Q: The target is the divalent-cation tolerance protein CutA from Thermoprotei: MAALVVLVTAPKGDGTRIAKELLDGKVAACVNVIPGVHSSYWWEGKVEEAEEDLLIIKTTEEAYDRLEELIRRVHPYKVPEVLALRVERGLPEYLSWLEGSVSPRGQQAKA

The starting antibody Fv, numbered sequentially along each chain, is: VH: QVQLVQSGAEVKKPGASVKVSCKAFGYTFSPLPLHWVRQAPGQGLEWVGWIIPDSGETNYAQKFQGRVTMTRDTSISTAYMELSRLRSDDTAVYYCARAKNPRRPGLIWGQGTMVTVSS VL: DIQMTQSPSSVSASVGDRVTIACRASESIYIKLNWYQQRPGKAPQLLIYAASYLESGVPSRFSGSGSGTDFTLTINSLQPEDFATYYCQQDFSDSLTFGGGTKLEIK

Predicted structure:
Amino acid sequence: MAALVVLVTAPKGDGTRIAKELLDGKVAACVNVIPGVHSSYWWEGKVEEAEEDLLIIKTTEEAYDRLEELIRRVHPYKVPEVLALRVERGLPEYLSWLEGSVSPRGQQAKA
Amino acid sequence: QVQLVQSGAEVKKPGASVKVSCKAFGYTFSPLPLHWVRQAPGQGLEWVGWIIPDSGETNYAQKFQGRVTMTRDTSISTAYMELSRLRSDDTAVYYCARAKNPRRPGLIWGQGTMVTVSS
Amino acid sequence: DIQMTQSPSSVSASVGDRVTIACRASESIYIKLNWYQQRPGKAPQLLIYAASYLESGVPSRFSGSGSGTDFTLTINSLQPEDFATYYCQQDFSDSLTFGGGTKLEIK
């Protein structure tokens, strides 16, 4: 099993709504929302700019397809920025908790 | 700021074909779908299909399958829609439309091309 | 295909009125709904995207709300230039579908 950090940008002020959707959908264990992101990007031969929120999403390789699908549904952008980075090393207890939080069978049933 | 400029009006007889062009003015073609939508006089909007300019992939509404062909020339940022075996009920304004950019869903529209099919 | 049902088909109203237009999808489209204004003889123009986001340059008297299957466009304090036909459109699926339109007329 491999943990992922997934980077997503969203309209200014909308990051917390999207974070809640992802947590409620059980496709992410943790979502950090960083406001005040100034984005610059090439589009059709010009540099465009936007004010955005950055979401740092912790999930697993197994949950990624469900995460991406839910993002497509709840994200206001036509083509949202969704970039996954594999976690090479992490604190073992944290990684164990992360896997348990997004596993379909692993949601803690108090067992 | 992005503009879609379409070819001029066409008058055709039943059974003919028409080819409408749509140029993305002043910009490189995007990887986003370019849609074609028509509107018969006094009627609503009807989706015809889309083409992805970068790949050339197409998707046509079932009603037009077999009669419509969408192509593009990426060197001049131009898309084309050809409709064959025209009938009088194909009389409509034909629009091209696409999203402004990946962060802004919803369509920006060309000015429309009136196609009149009459005997 | 996802069917979009728009109501009313027409509405008569006076300058200054509040007008509400409804759009219903045959299945959940989450927030993937856009609103357009079309003046006679002109191409449609985007007003609202993703159910509630106002397009740049659109007056603040326009607003959109809803999610899932039920959506509303509201025009507060109707102005003479708001004469037009309004369309909703889903972009949840690869094929687009539009509502039947609502023609807004001045009394």
């Amino acid at each position: 099993m491999a943990a992922l950090v997934v980077l997503v940008t969203a309209p200014k002020g909308d990051g917390t709504r999207i974070a809640k959707e992802l947590l409620d959908g059980k496709v992410a264990a943790c979502v950090n929302v960083i406001p005040g992101v100034h984005s610059s990007y090439w589009w059709e031969g010009k540099v465009e700019e936007a004010e955005e929120d950055l979401l740092i999403i912790k999930t697993t390789e197994e949950a990624y397809d469900r995460l991406e699908e839910l993002i497509r549904r709840v994200h206001p952008y036509k083509v949202p920025e969704v970039l996954a980075l594999r976690v090479e090393r992490g604190l073992p207890e944290y990684l164990s908790w992360l896997e348990g939080s997004v596993s379909p069978r692993g949601q803690q049933a108090k067992a | 700021q992005v503009q879609l400029v379409q070819s001029g009006a066409e008058v055709k007889k039943p059974g003919a074909s028409v080819k409408v062009s749509c140029k993305a003015f002043g910009y490189t073609f995007s990887p986003l779908p370019l849609h074609w939508v028509r509107q018969a006089p006094g009627q609503g909007l009807e989706w015809v299909g889309w083409i992805i300019p970068d790949s050339g992939e197409t998707n046509y509404a079932q009603k037009f399958q077999g009669r419509v062909t969408m192509t593009r020339d990426t060197s001049i940022s131009t898309a084309y829609m050809e409709l064959s075996r025209l009938r009088s009920d194909d009389t409509a304004v034909y629009y091209c439309a696409r999203a402004k950019n990946p962060r802004r869903p919803g369509l920006i529209w060309g000015q429309g091309t009136m196609v009149t099919v009459s005997s | 295909d996802i069917q979009m049902t728009q109501s009313p088909s027409s509405v008569s109203a006076s300058v200054g009125d509040r007008v509400t237009i409804a759009c219903r999808a045959s299945e959940s489209i989450y927030i993937k709904l856009n609103w357009y204004q079309q003046r006679p003889g002109k191409a449609p123009q985007l007003l609202i995207y993703a159910a509630s986001y106002l397009e740049s340059g659109v007056p603040s008297r326009f607003s959109g709300s809803g999610s899932g299957t039920d959506f509303t466009l509201t025009i507060n304090s109707l102005q003479p230039e708001d004469f037009a036909t309004y369309y909703c459109q889903q972009d949840f699926s690869d094929s687009l579908t539009f509502g039947g339109g609502t023609k807004l007329e001045i009394k």

A: All structures and binding changes here are computational predictions, not laboratory measurements.

Q: Round one makes heavy N101I and P105A in CDR-H3, where the asparagine rests on target W43 and the proline on target K78. What happens?

A: The design is predicted to bind far better and becomes the incumbent. Heavy I101 lies against target K78 and V79, while heavy A105 only grazes the surface. The loop loses backbone hydrogen bonds, but heavy R103 gains a salt bridge to target E81. Hydrophobic packing may reseat the loop, though neither mutation can be credited alone.

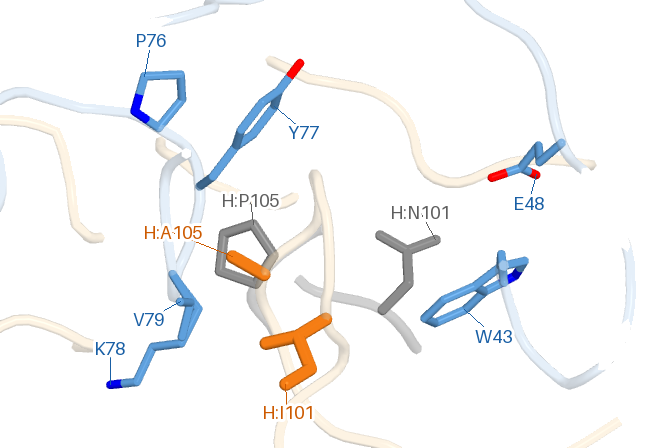
Heavy N101I and P105A near target W43, K78 and V79, with old side chains gray, new ones orange and target residues blue. Only one of the repeated predictions is pictured each time, with dashes for its possible hydrogen bonds; the text follows the consensus of the predictions, so the two can differ.

Q: Light F92 in CDR-L3 leans on target R73. How does F92L fare?

A: It is predicted to bind better and is kept. Leucine still meets R73, and light D94 gains a salt bridge to target K78. A smaller hydrophobic group may let the loop settle more comfortably.

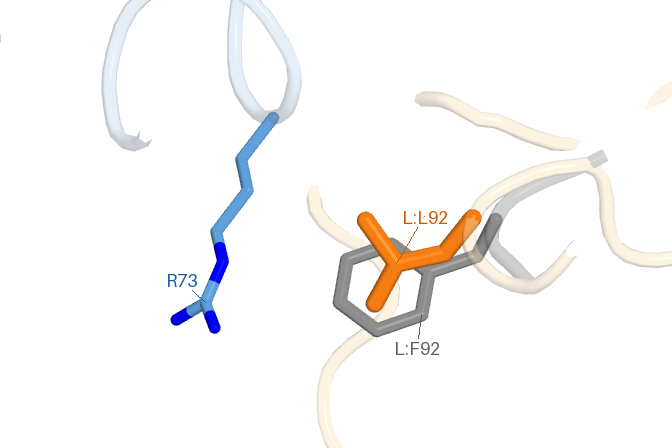
Light F92L beside target R73.

Q: Next come heavy R103G with light A50G and D91E. The arginine pairs with target E52 and E81, the alanine touches target P76, and the aspartate pairs with target K78. The result?

A: Predicted binding is far worse, so the incumbent stays. No reliable pose emerges to show new contacts. Losing the arginine's salt bridges is a plausible cause, but three things change together.

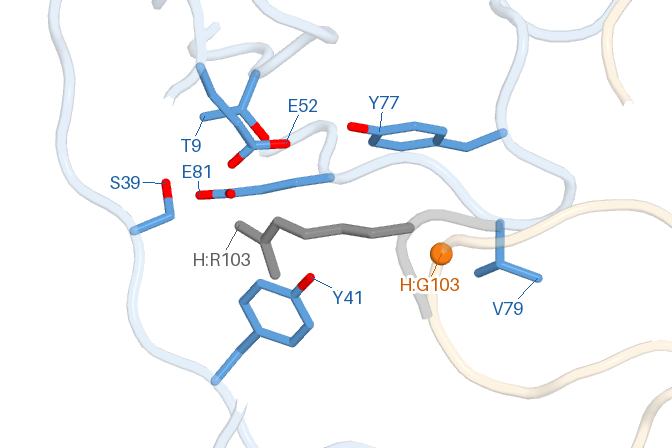
Heavy R103G with target Y41, E52, Y77 and E81.

Q: Light K32 in CDR-L1 touches target R73 and hydrogen-bonds to the backbone of R72, H75 and Y77. What about K32L?

A: That design is predicted to bind worse and is dropped. Leucine keeps the R73 contact but has no amine to offer backbone carbonyls, which probably explains the loss.

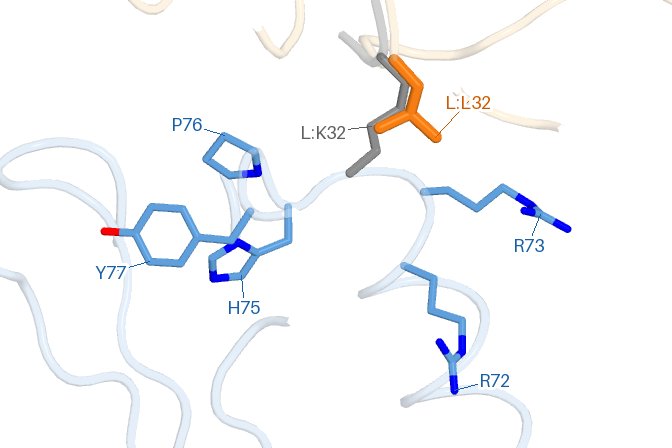
Light K32L among target R72, R73, H75 and Y77.

Q: Round five combines heavy I101S and R104K. The isoleucine touches target V79; the arginine meets target W43, pairs with E48 and bonds backbone to backbone with K78. What follows?

A: The pair is predicted to bind worse and is set aside. Serine sits on W43 instead of V79, and lysine merely brushes target P76 and K78. Lost hydrophobic packing or the lost salt bridge could be responsible.

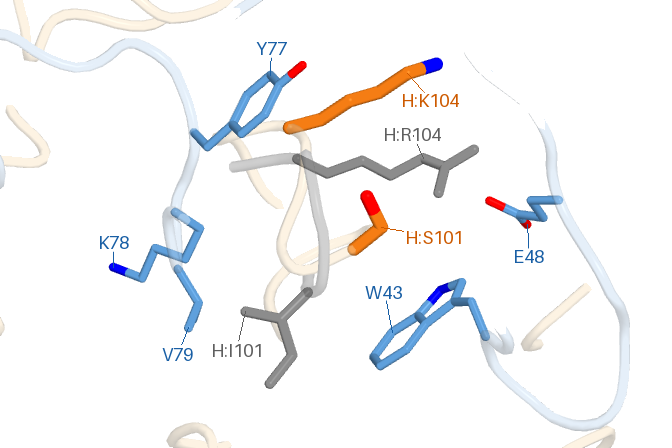
Heavy I101S and R104K near target W43, E48, K78 and V79.

Q: What of heavy A105M with light Y30W and I31Y? On the target, the alanine contacts K78, the tyrosine R73 and V74, and the isoleucine V74 and P76.

A: The incumbent holds, as this design is predicted to bind far worse. Tryptophan additionally reaches target L70, but the methionine and new tyrosine make only glancing contacts. Three larger side chains may be too bulky to seat together.

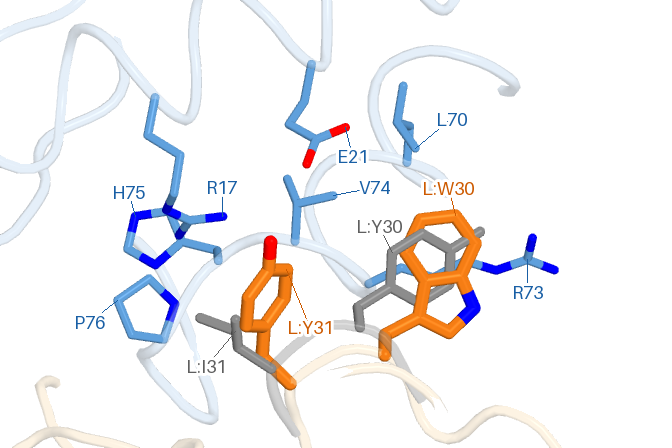
Light Y30W and I31Y near target L70, R73, V74 and P76.

Q: Round seven joins heavy R104K to heavy Y27K in CDR-H1 and light S52Y in CDR-L2. Only the arginine has steady contacts, with target W43, E48 and K78. How does it go?

A: It is predicted to bind better, and all three mutations carry forward. Light Y52 hydrogen-bonds to target R17, heavy K104 keeps just the backbone bond to K78, and heavy K27 skims target W43 and E44. Tyrosine's longer reach may supply the gain, though it is not isolated.

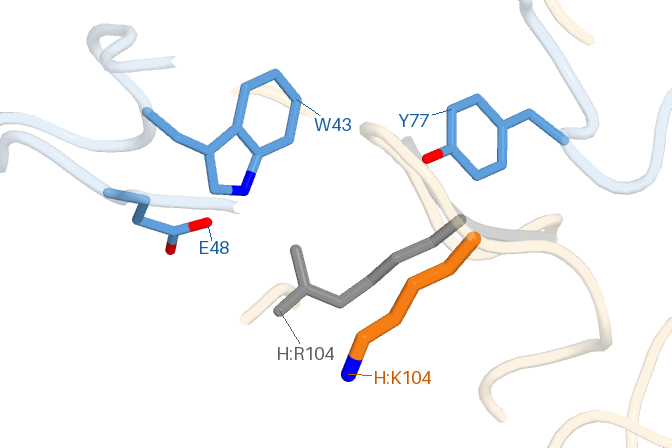
Heavy R104K with target W43, E48 and Y77.

Q: Light Y30 lies against target R73 and V74. Does Y30F matter?

A: It is predicted to bind about the same, and the incumbent keeps tyrosine. Phenylalanine makes both contacts, suggesting the hydroxyl adds little.

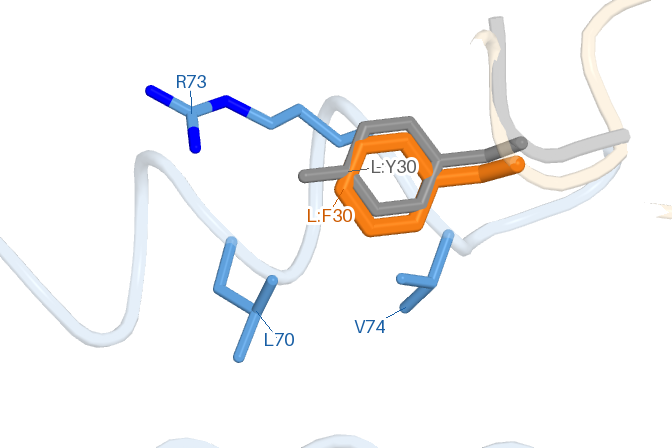
Light Y30F beside target L70, R73 and V74.

Q: Now take heavy I101S and P102I with light Y53F. On the target, the isoleucine touches W43, K78 and V79, the proline Y41 and W43, and the tyrosine P11 and P76 while hydrogen-bonding to D14.

A: This combination is predicted to bind far worse and is discarded. Serine retains only W43, the new isoleucine trades Y41 for V79, and phenylalanine cannot hydrogen-bond to D14. Any of these losses may contribute.

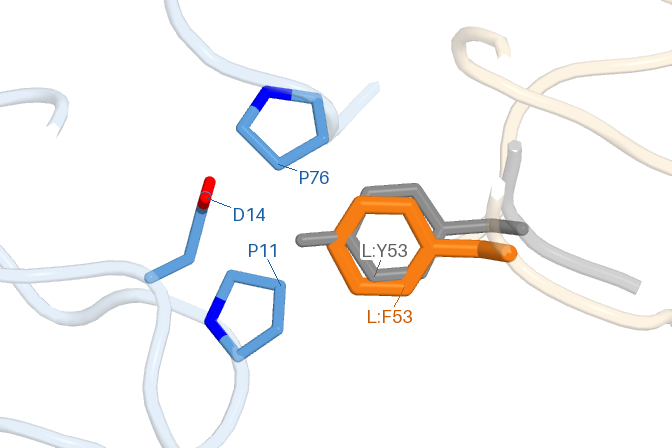
Light Y53F with target P11, D14 and P76.

Q: And heavy K100T and I101A with light Y53S? The lysine only grazes target K78, and the other two have the contacts just described.

A: Predicted binding is far worse, leaving the incumbent in place. Threonine brushes target W43, alanine touches only W43, and serine has no lasting contact. The shorter side chains probably give up too much packing.

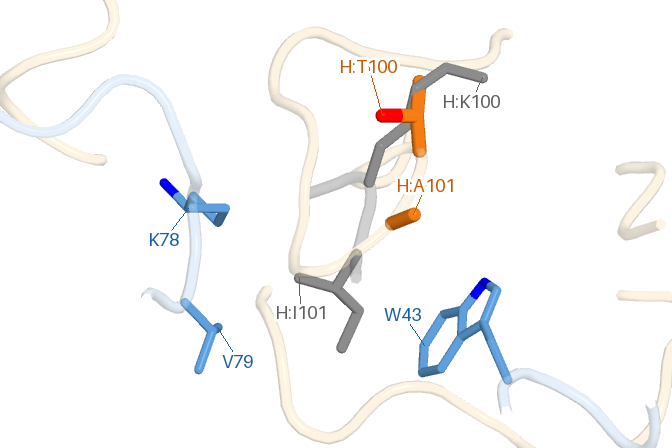
Heavy K100T and I101A near target W43, K78 and V79.

Q: Round eleven is heavy I101T alone, replacing the residue that spans target W43, K78 and V79. What does it show?

A: This single mutation is predicted to bind far worse and is rejected. Threonine holds only W43, and heavy A99, P102 and R103 each lose a packing contact. Isoleucine's larger hydrophobic surface seems to position its neighbours too.

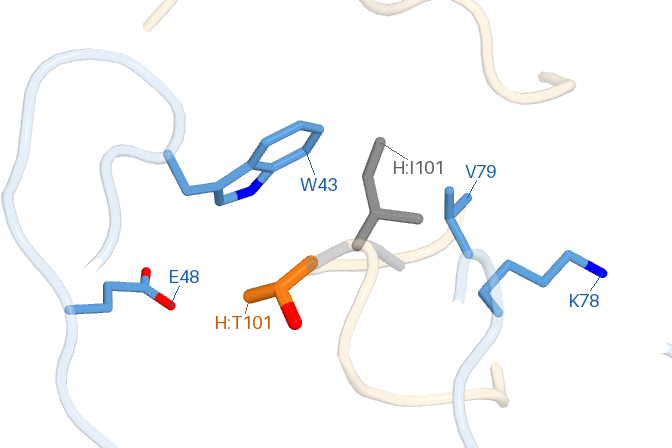
Heavy I101T beside target W43, K78 and V79.

Q: What about heavy I101D at that same spot, with light Y30F and Y53H? The first tyrosine meets target R73 and V74, the second target P11, D14 and P76.

A: The trio is predicted to bind far worse and is not kept. Aspartate hydrogen-bonds to target Y41 but loses the isoleucine's packing. Phenylalanine keeps its contacts, and histidine loses P76. A charge at hydrophobic heavy position 101 is the likeliest problem.

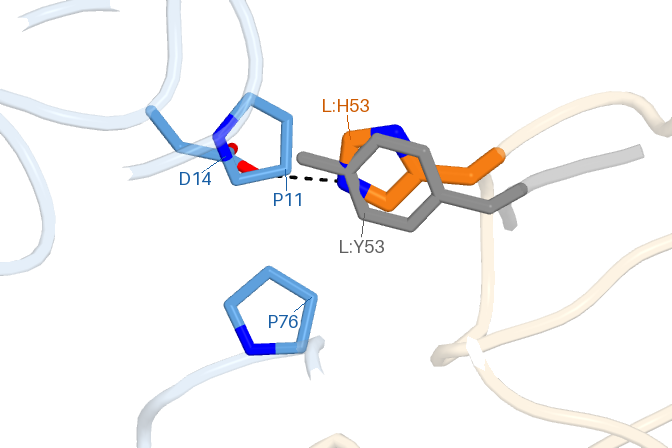
Light Y53H with target P11, D14 and P76.

Q: Round thirteen combines light Y53H with light I31V and heavy R103Y. The isoleucine touches target R17 and P76; the arginine lies against target Y41 and Y77 and pairs with E52 and E81. The outcome?

A: It is predicted to bind far worse, so nothing carries forward. Heavy Y103 makes only faint contacts, and valine and histidine both lose P76. Removing the positive charge from two glutamates probably costs most.

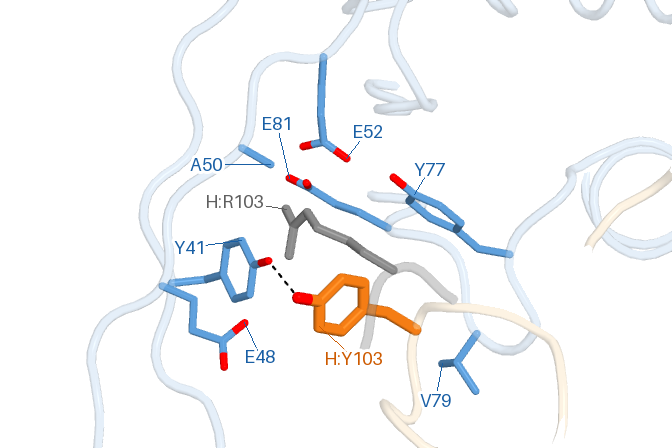
Heavy R103Y among target Y41, E52, Y77 and E81.

Q: Light L92 rests on target R73. What does L92N do?

A: Predicted binding is worse, and leucine stays. Asparagine scarcely reaches R73, and light D94 loses its salt bridge to target K78. This position appears to prefer a nonpolar side chain.

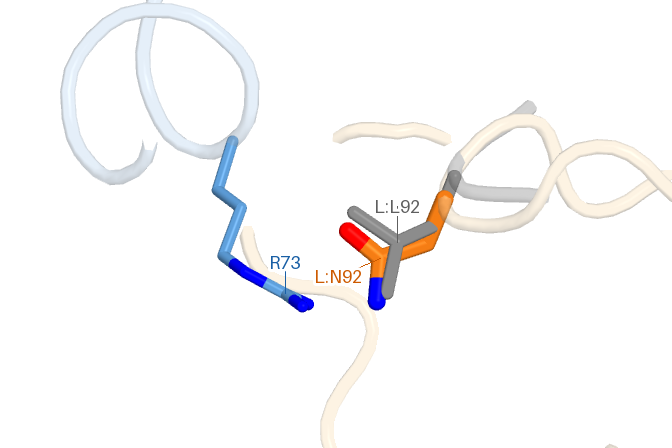
Light L92N beside target R73.

Q: Heavy P31 in CDR-H1 has no steady contact, while light Y53 meets target P11, D14 and P76. How do heavy P31L and light Y53H fare together?

A: They are predicted to bind about as well as the incumbent, which remains. Leucine finds no stable partner, histidine keeps P11 and the D14 hydrogen bond, and light Y52 also bonds to D14. The earlier losses involving light Y53H therefore probably stem from the accompanying mutations.

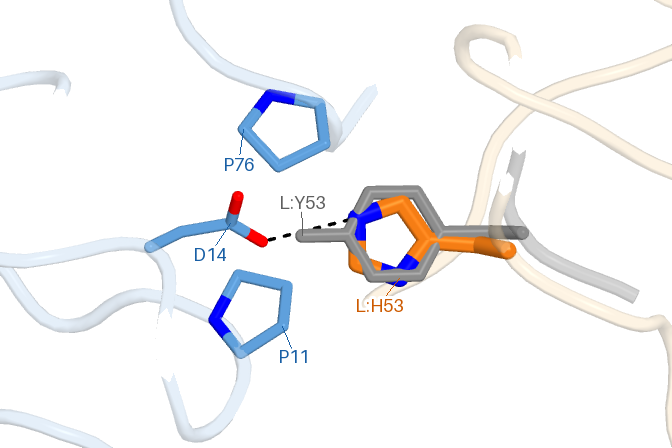
Light Y53H near target P11, D14 and P76.

Q: Heavy P102 sits on target Y41 and W43, and heavy A105 on target K78. What comes of P102L with A105G?

A: The design is predicted to bind far worse and is dropped. Leucine only skims target W42 and V79, and glycine loses steady contact. Removing proline and adding glycine may also loosen the loop.

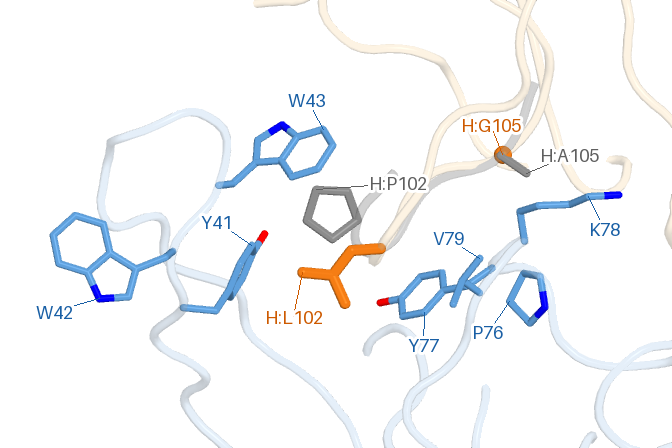
Heavy P102L and A105G near target Y41, W43, K78 and V79.

Q: And heavy P102S alone, replacing the proline against target Y41 and W43?

A: It is predicted to bind worse, so proline stays. Serine keeps W43 but loses Y41, suggesting that proline's rigid ring fits these aromatics better.

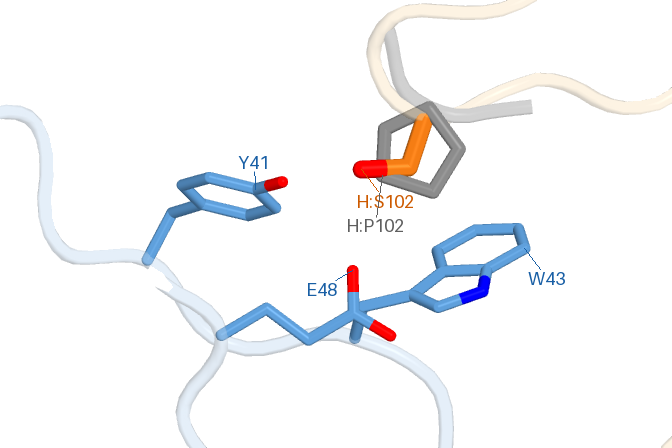
Heavy P102S with target Y41, W43 and E48.

Q: Which design is best overall?

A: The incumbent from round seven, which is predicted to bind far better than the start, with a confidently modelled interface. It carries heavy Y27K, N101I, R104K and P105A, plus light S52Y and F92L: VH: QVQLVQSGAEVKKPGASVKVSCKAFGKTFSPLPLHWVRQAPGQGLEWVGWIIPDSGETNYAQKFQGRVTMTRDTSISTAYMELSRLRSDDTAVYYCARAKIPRKAGLIWGQGTMVTVSS VL: DIQMTQSPSSVSASVGDRVTIACRASESIYIKLNWYQQRPGKAPQLLIYAAYYLESGVPSRFSGSGSGTDFTLTINSLQPEDFATYYCQQDLSDSLTFGGGTKLEIK

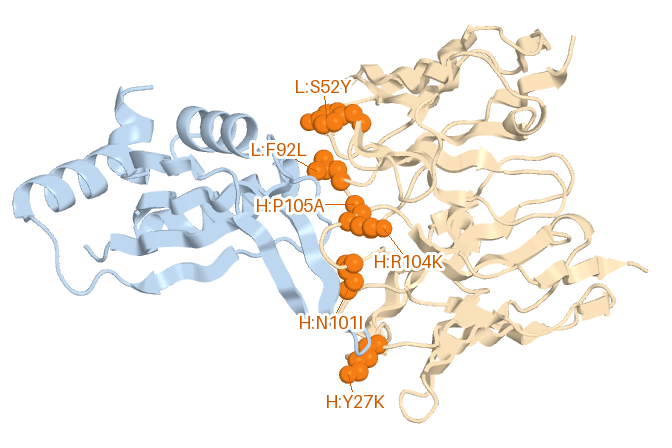
The final complex, with the target pale blue, the binder pale orange and side chains that differ from the start as orange spheres.

Q: What does this target want from a binder?

A: In the heavy chain, the predictions favor hydrophobic I101 across target W43, K78 and V79, rigid P102 against target Y41 and W43, and positive R103 at target E52 and E81, although that arginine is never changed alone.

In the light chain, they favor K32 donating hydrogen bonds to the target backbone and leucine at 92 against target R73. Tyrosine or phenylalanine suits light position 30, and hydrogen-bonding rings appear to suit light 52 and 53, facing target R17 and D14. Light D91 and D94 complement the charge of target K78.

They disfavor small or polar replacements at heavy 101, losing the proline at heavy 102 and stripping the charge from light K32 or heavy R103. Enlarging heavy 105 and light 30 and 31 all at once also looks best avoided.